# Substitutions in a minibinder against DnaK suppressor protein

The target is the DnaK suppressor protein of Neorickettsia.

Target sequence: MAFFFFYPMSSDDIKNAEYMGERMLAYFHEKLIGLRNAIVNQGKVVKDVLSKCANSYEADDIIMSAQKRNSLLSEIDEALERMEQGVYGYCEETGDEIGFGRLDLEPTARYCVDVQERLDKKNRFLRSPGSVNSEEG

Starting binder: MRFRGASRSLRRAIRIFRERRDRRRQESDEFAEQLVEIVRAAKRRVEESGGDPDAAEEFQAAFVLALDLFYELQQ

Co-folded model of the target and the binder:
């Protein structure tokens, strides 16, 4: 049985700190690093098992899951890079604060919720094979 | 308008970061798509050949290579 220890900084204490000041950035940095380490460590065990399934008719699902894992790791690394560049926590389209609450749930978020929803509908429209979706941002 | 916290220099930094990121992400995405297609093509060759041993060996090699690359890219 594996348990994660709580970090000393609680989210309630951090949500009232200066937005993307030193304390808030340290909170999210620790969160992103923890998420990254969990994914990497799980991958070491899972890869060995999955490599032995090369003959499986499930191979498509296995490769798609590996690609999704790789994409998630890329998103985490991109978020860490935004921290290095001083732009973490701000919407890449509008410059508005993304907000502590949204980032606490999705620390790799790049956009405010309303912008993300508009972009998601636009992408679905441009790639959709059959559904009519006319939302414009 | 709801516009909070962003200074002119912050907005410029966001733009520069975004532009630099777009090229790298596109290249990474294209590479990942190519890996998936290599595996799928090898799988189709096994299926089309009725399980030919040489095709199966090629599929196994492609599958293991793709897994290695996906799991090692971020190590």

All structures and binding outcomes here are computed predictions, and none comes from an experiment.

1. Is L10I+V39A+F70Y a variant I'd be glad or sorry to order? Probably sorry, as predicted binding is far worse. In the starting binder, Leu10 rests on target Tyr90, Val39 on target Ile63, and Phe70 on target Ala66, Gln67 and Asn70. The variant has no reliable placement, so the loss cannot be traced to one substitution.

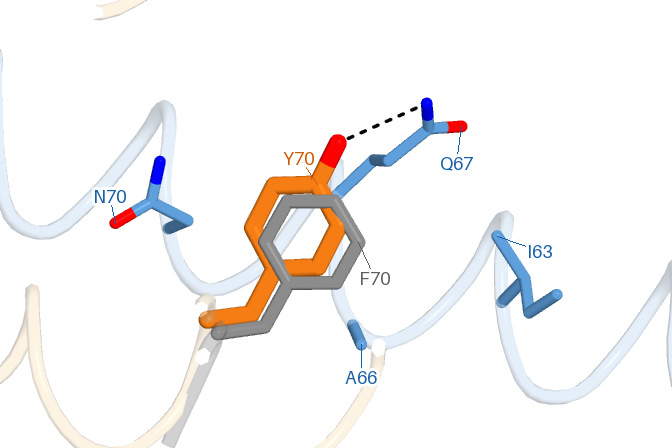
F70Y near target Ile63, Ala66, Gln67 and Asn70, with the old side chain gray, the new one orange and target residues blue. Dashes in these pictures mark polar contacts in a single prediction; the description keeps to bonds found in a majority of the models.

2. Does R18V+Q60R+D68N bind less or more avidly than the starting design? Far more avidly, by prediction, and all three substitutions carry forward. Binder Arg18 hydrogen-bonds to the backbone of target Glu92 but lies near target Arg110. Valine packs against that glutamate instead, plausibly relieving charge repulsion. Binder Asn68 replaces a salt bridge to target Lys47 with a hydrogen bond, while position 60 stays peripheral. No substitution can take sole credit.

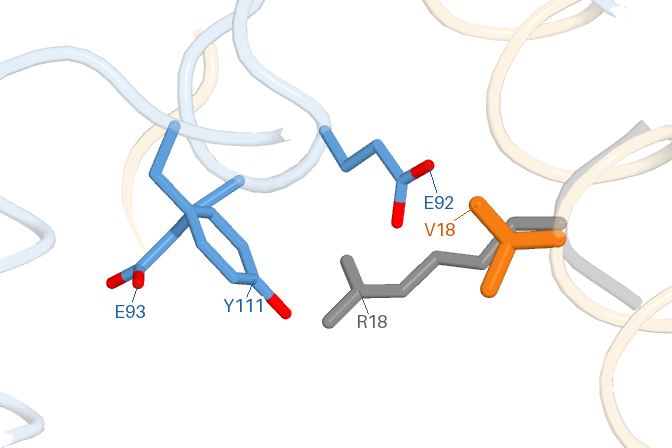
R18V beside target Glu92, Glu93 and Tyr111.

3. Does R20W+R25Q+F70W weaken or strengthen the association? It greatly weakens the predicted association. In the best design so far, Arg25 hydrogen-bonds to target Ser71 and pairs with target Glu78, while binder Arg20 only grazes the target. Losing those bonds or crowding the binder's Phe70 site could matter, but no dependable complex emerges.

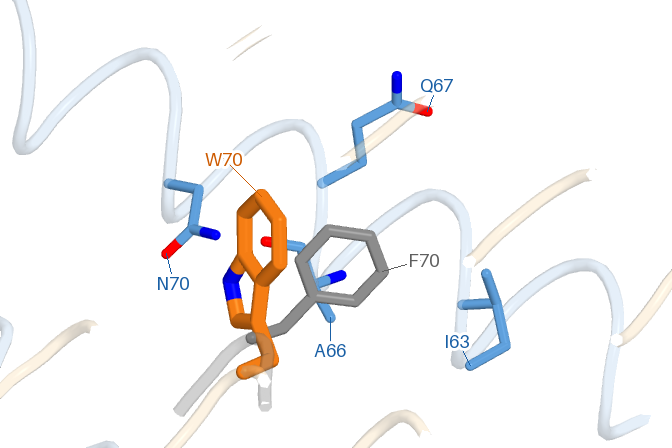
F70W, laid onto the earlier pose, near target Ile63, Ala66, Gln67 and Asn70.

4. Is M1S+R21L+V36A a better, worse or equivalent binder? A far worse one, as modelled, with no settled position on the target. Leucine cannot keep binder Arg21's salt bridges to target Glu78 and Glu92, and alanine offers target Ile63 less surface than binder Val36 does. Binder Met1 has no lasting contact to lose.

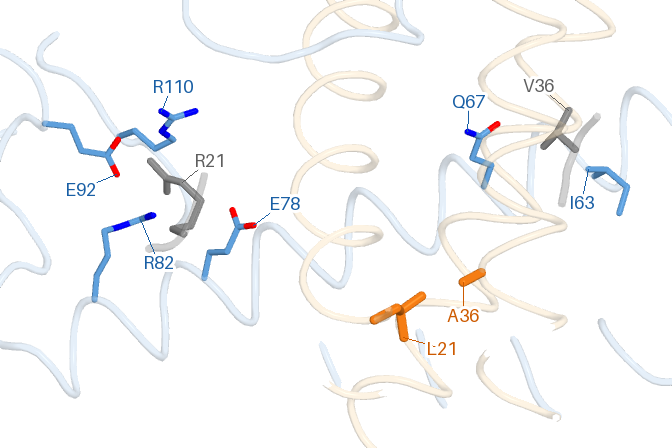
R21L+V36A, laid onto the earlier pose, with target Ile63, Glu78 and Glu92.

5. Is binding enhanced by I14K+R24S+E33Y? No, predicted binding is greatly diminished. Binder Ile14 packs against target Val87 and Glu92, binder Arg24 pairs with target Glu81, and binder Glu33 is marginal. The variant's placement is uncertain, but putting a charge beside valine and removing a salt bridge may both hurt.

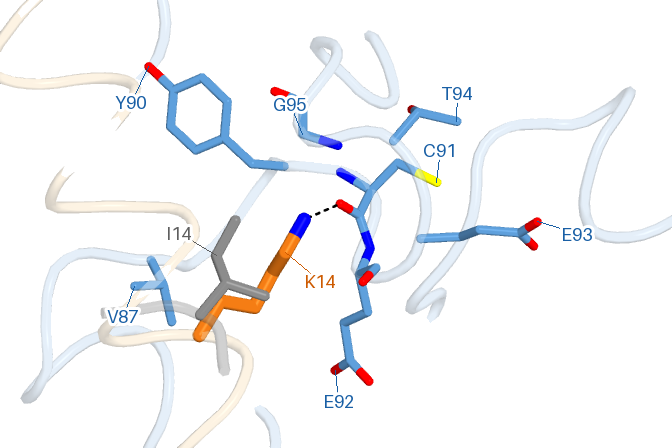
I14K near target Val87, Tyr90 and Glu92.

6. Would I be glad or sorry to order F17Y+R21Y+L67I? Probably sorry, since computed binding gets worse. Binder Tyr17 adds hydrogen bonds to target Arg82 and the Glu78 backbone, and binder residue 67 moves from target Lys47, Leu50 and Ser51 to Ile63. Binder Tyr21, however, only brushes target Glu78, and the lost arginine salt bridges may outweigh the gains.

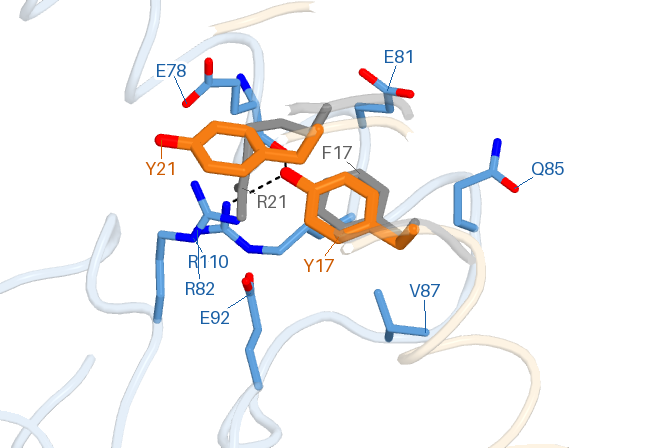
F17Y+R21Y with target Glu78, Arg82, Val87 and Glu92.

7. Does R21G+D29E+K43H bind less or more avidly than the best design so far? Far less avidly, the prediction says, and without a credible bound arrangement. Glycine removes binder Arg21's salt bridges and may loosen the helix. Histidine, shorter and mostly neutral, probably cannot match binder Lys43's bonds to target Asp60 and the Ser56 backbone. Binder Asp29 makes no consistent contact.

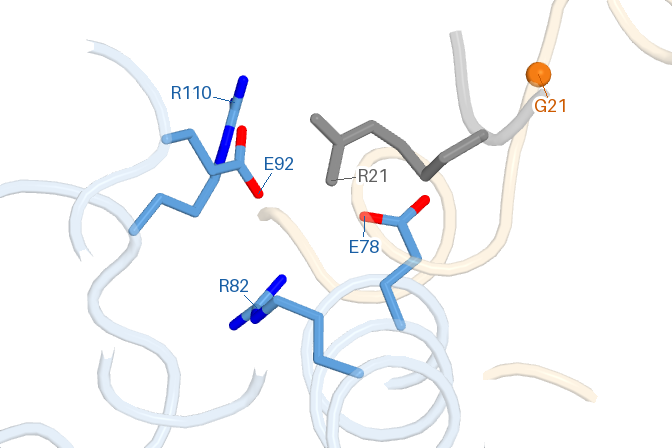
R21G, laid onto the earlier pose, near target Glu78, Arg82, Glu92 and Arg110.

8. Does R45A+F63L+Y71L weaken or strengthen the association? It sharply weakens the modelled association. Binder Phe63 covers target Ala54, Ala59, Ile62 and Ile63, of which leucine keeps only Ile62. Replacing binder Tyr71 retains target Gly43 and Lys47 but gives up Ala66 and Arg69. With binder position 45 off the interface, the missing rings are the likelier cause.

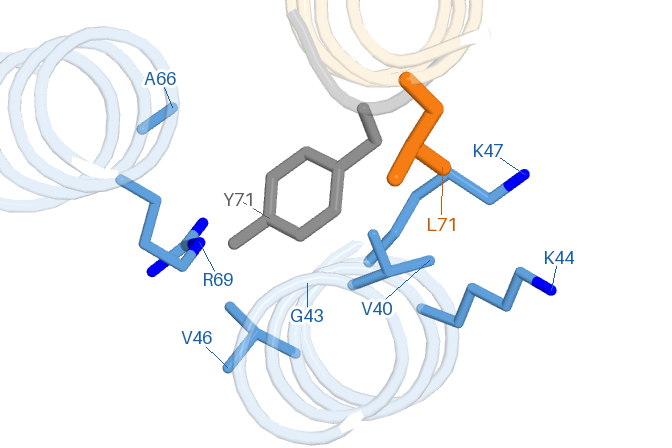
Y71L among target Gly43, Lys47, Ala66 and Arg69.

9. How does V18Y+R25T+N68D rate: better, worse or equivalent? Far worse in predicted binding, with no trustworthy complex. Tyrosine may be too bulky where binder Val18 meets target Glu92, and threonine lacks the reach and charge that binder Arg25 offers target Glu78. N68D simply restores the starting residue.

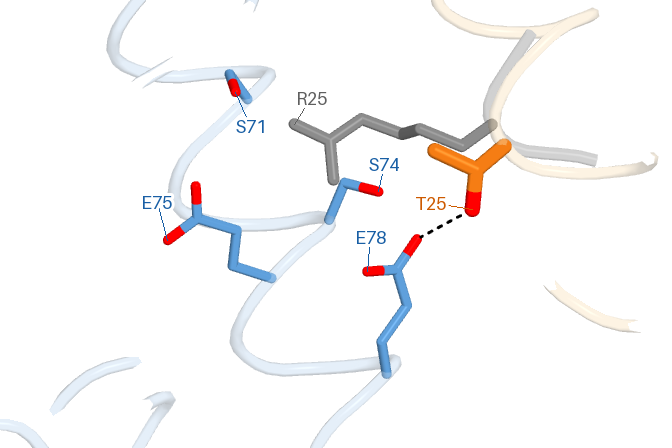
R25T near target Ser71, Ser74, Glu75 and Glu78.

10. Does L10M+R25Q+A32G enhance binding? No, computed binding falls steeply. Binder Met10 keeps leucine's contacts with target Val87 and Tyr90. Binder Gln25 hydrogen-bonds to target Ser74 but loses arginine's bonds to target Ser71 and Glu78, and binder Gly32 nearly lets go of target Gln67. The lost charge pair and a more flexible helix are plausible causes.

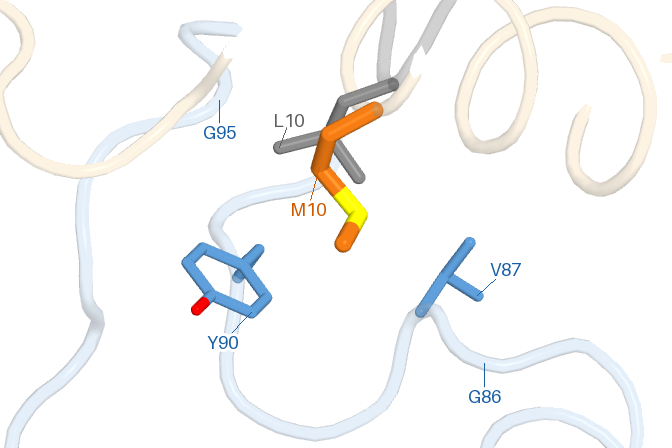
L10M beside target Val87 and Tyr90.

11. Would ordering R2L+F59I+Y71Q bring satisfaction or regret? Probably regret, as binding is expected to be far worse. Binder Arg2 has no stable partner, but binder Phe59 lies on target Asn55, Ser56 and Ala59, and binder Tyr71 spans target Gly43, Lys47, Ala66 and Arg69. Losing both broad rings may be why the variant cannot be placed reliably.

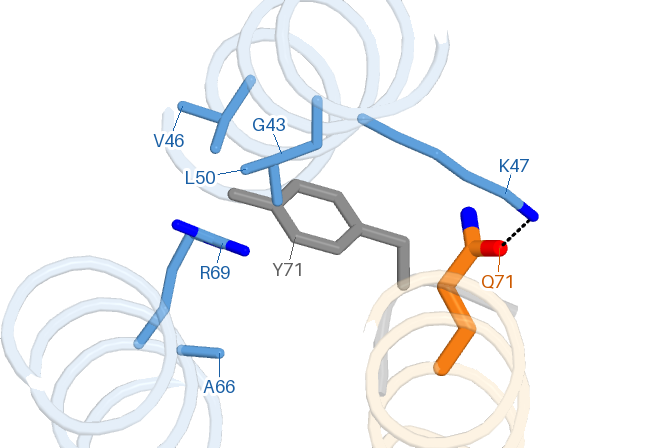
Y71Q among target Gly43, Lys47, Ala66 and Arg69.

12. Can you tell me whether R2N+F63Y+L67H binds less or more avidly? Far less avidly, as computed. Binder Phe63 occupies a nonpolar patch around target Ile62, and binder Leu67 lies against target Lys47, Leu50 and Ser51. Burying polar groups there may be costly, though the complex is too uncertain to show it.

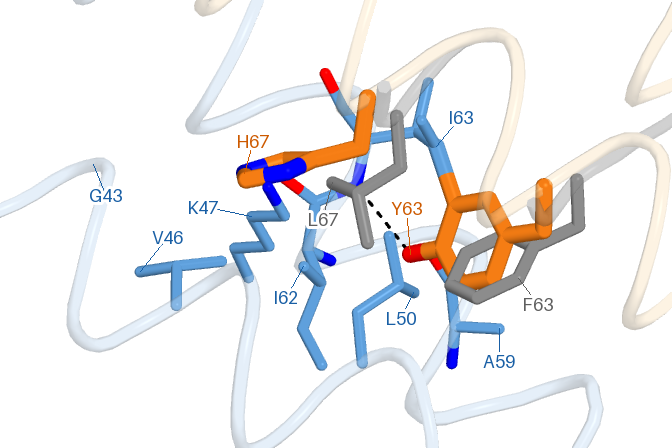
F63Y+L67H with target Lys47, Leu50, Ala59, Ile62 and Ile63.

13. Does F17K+R25H+K43Q weaken or strengthen the association? It is predicted to weaken it severely, leaving no clear binding mode. Lysine replaces the ring that binder Phe17 lays on target Glu81, Arg82, Gln85 and Val87. The other substitutions remove the positive partners of target Glu78 and Asp60 at those positions, so several losses may add up.

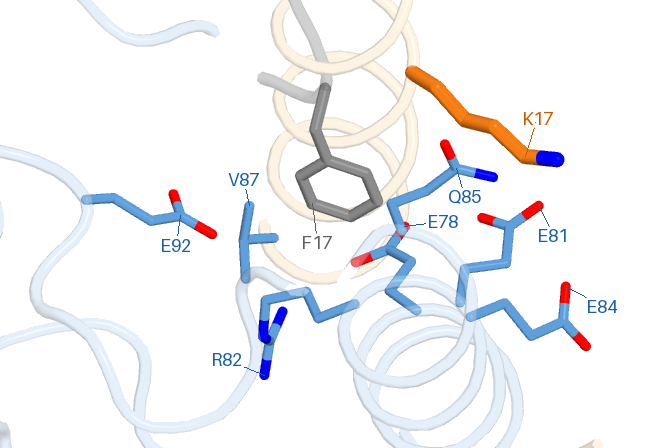
F17K, laid onto the earlier pose, near target Glu81, Arg82, Gln85 and Val87.

14. Is A6G+F17N+Y71F better, worse or equivalent? About equivalent in predicted binding, and it is not kept. Binder Gly6 eases off target Gly95, and binder Asn17 retains only target Val87. Binder Phe71 trades target Ala66 for Val46 and Leu50, suggesting that the ring matters more than the hydroxyl. Binder Arg20 gains a salt bridge to target Glu81 as binder Arg21 loses its bridge to target Glu78, so gains and losses may cancel.

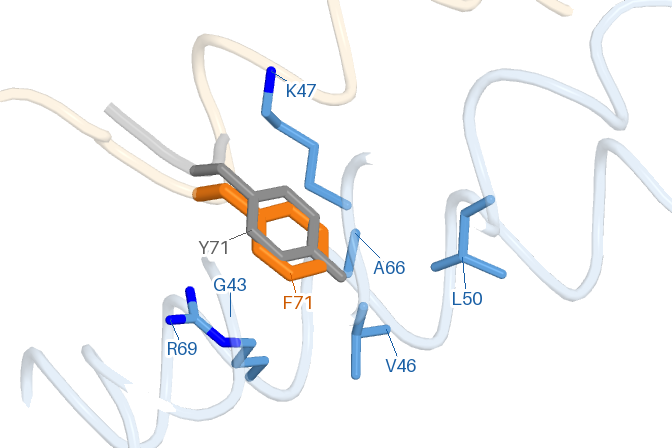
Y71F among target Gly43, Val46, Lys47, Leu50 and Arg69.

15. Is binding enhanced by F3Y+I14V+F59K? No, modelled binding is much diminished, and no convincing complex forms. Binder Phe3 has no steady contact. Valine shortens binder Ile14's reach toward target Val87 and Glu92, while lysine puts a charge where binder Phe59 covers target Ala59. Either could contribute.

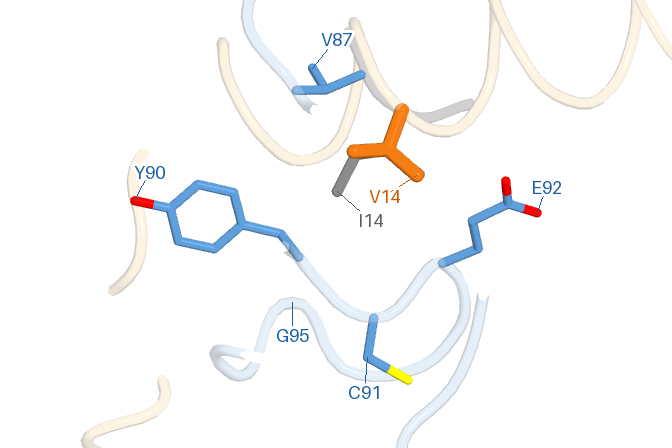
I14V near target Val87, Tyr90 and Glu92.

16. Would I be glad or sorry to order E27R+A32F+L67I? Probably glad, since predicted binding improves, and all three substitutions carry forward. Binder position 27 stays off the interface, and binder Phe32 leaves target Gln67 to skim Asn70. Binder Ile67 keeps target Ser51 but not Lys47 or Leu50. Elsewhere, binder Tyr71 gains target Leu50 and binder Gln75 gains target Val40, while binder Asn68 loses its hydrogen bond. These contacts do not clearly explain the gain, and L67I also appears in the weaker variant 6.

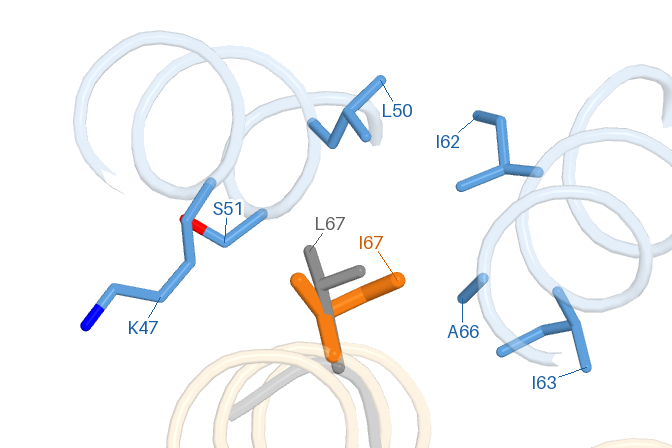
L67I near target Lys47, Leu50, Ser51 and Ile63.

17. Does M1S+F63W+F70L bind less or more avidly than the best design so far? Far less avidly, by prediction. Binder Trp63 keeps most of phenylalanine's packing and hydrogen-bonds to the backbone of target Leu50, while binder position 1 stays unengaged. Binder Phe70 covers target Ile63, Ala66, Gln67 and Asn70, of which leucine reaches only Ala66. That loss, along with weakened contacts at binder Arg25 and Val36, may account for the drop.

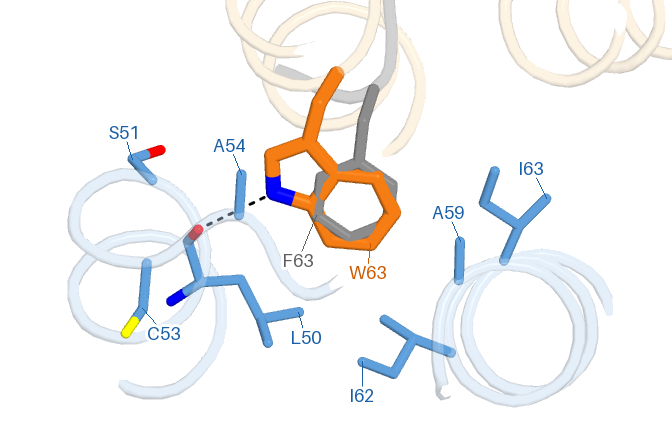
F63W among target Leu50, Ala54, Ala59, Ile62 and Ile63.

The best design overall is variant 16, which carries R18V+E27R+A32F+Q60R+L67I+D68N and is predicted to bind far better than the start.

Final binder: MRFRGASRSLRRAIRIFVERRDRRRQRSDEFFEQLVEIVRAAKRRVEESGGDPDAAEEFRAAFVLAINLFYELQQ

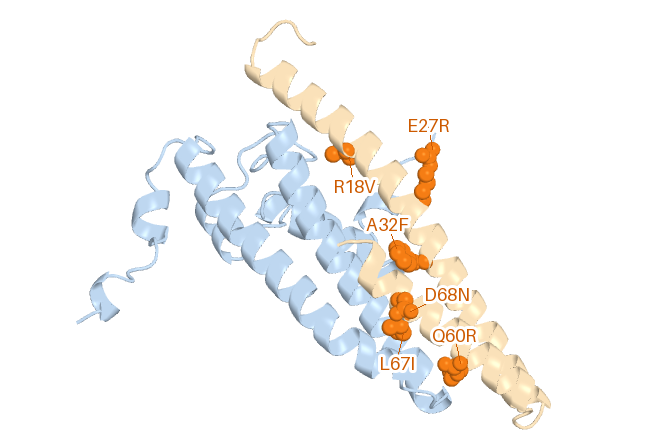
The final complex, with the target pale blue, the binder pale orange and side chains that differ from the start as orange spheres.

On the binder's first helix, the predictions favor nonpolar side chains at 10, 14 and 18 against target Val87, Tyr90 and Glu92, with compact valine at 18. Further along they favor long, positive side chains: binder Arg21, Arg24 and Arg25 for the acidic patch of target Glu78, Glu81 and Glu92, and binder Arg40 and Lys43 for target Asp60. Binder Phe17 also packs at the interface, though one variant does without it at no net cost.

On the second helix they favor aromatic rings, with phenylalanine at 59, 63 and 70 and tyrosine or perhaps phenylalanine at 71. Because substitutions come in groups, each preference is an inference. The predictions argue against neutralizing binder positions 21, 25 or 43, adding charge at 14 or 59, replacing those rings with nonaromatic side chains, or enlarging the rings at 63 and 70.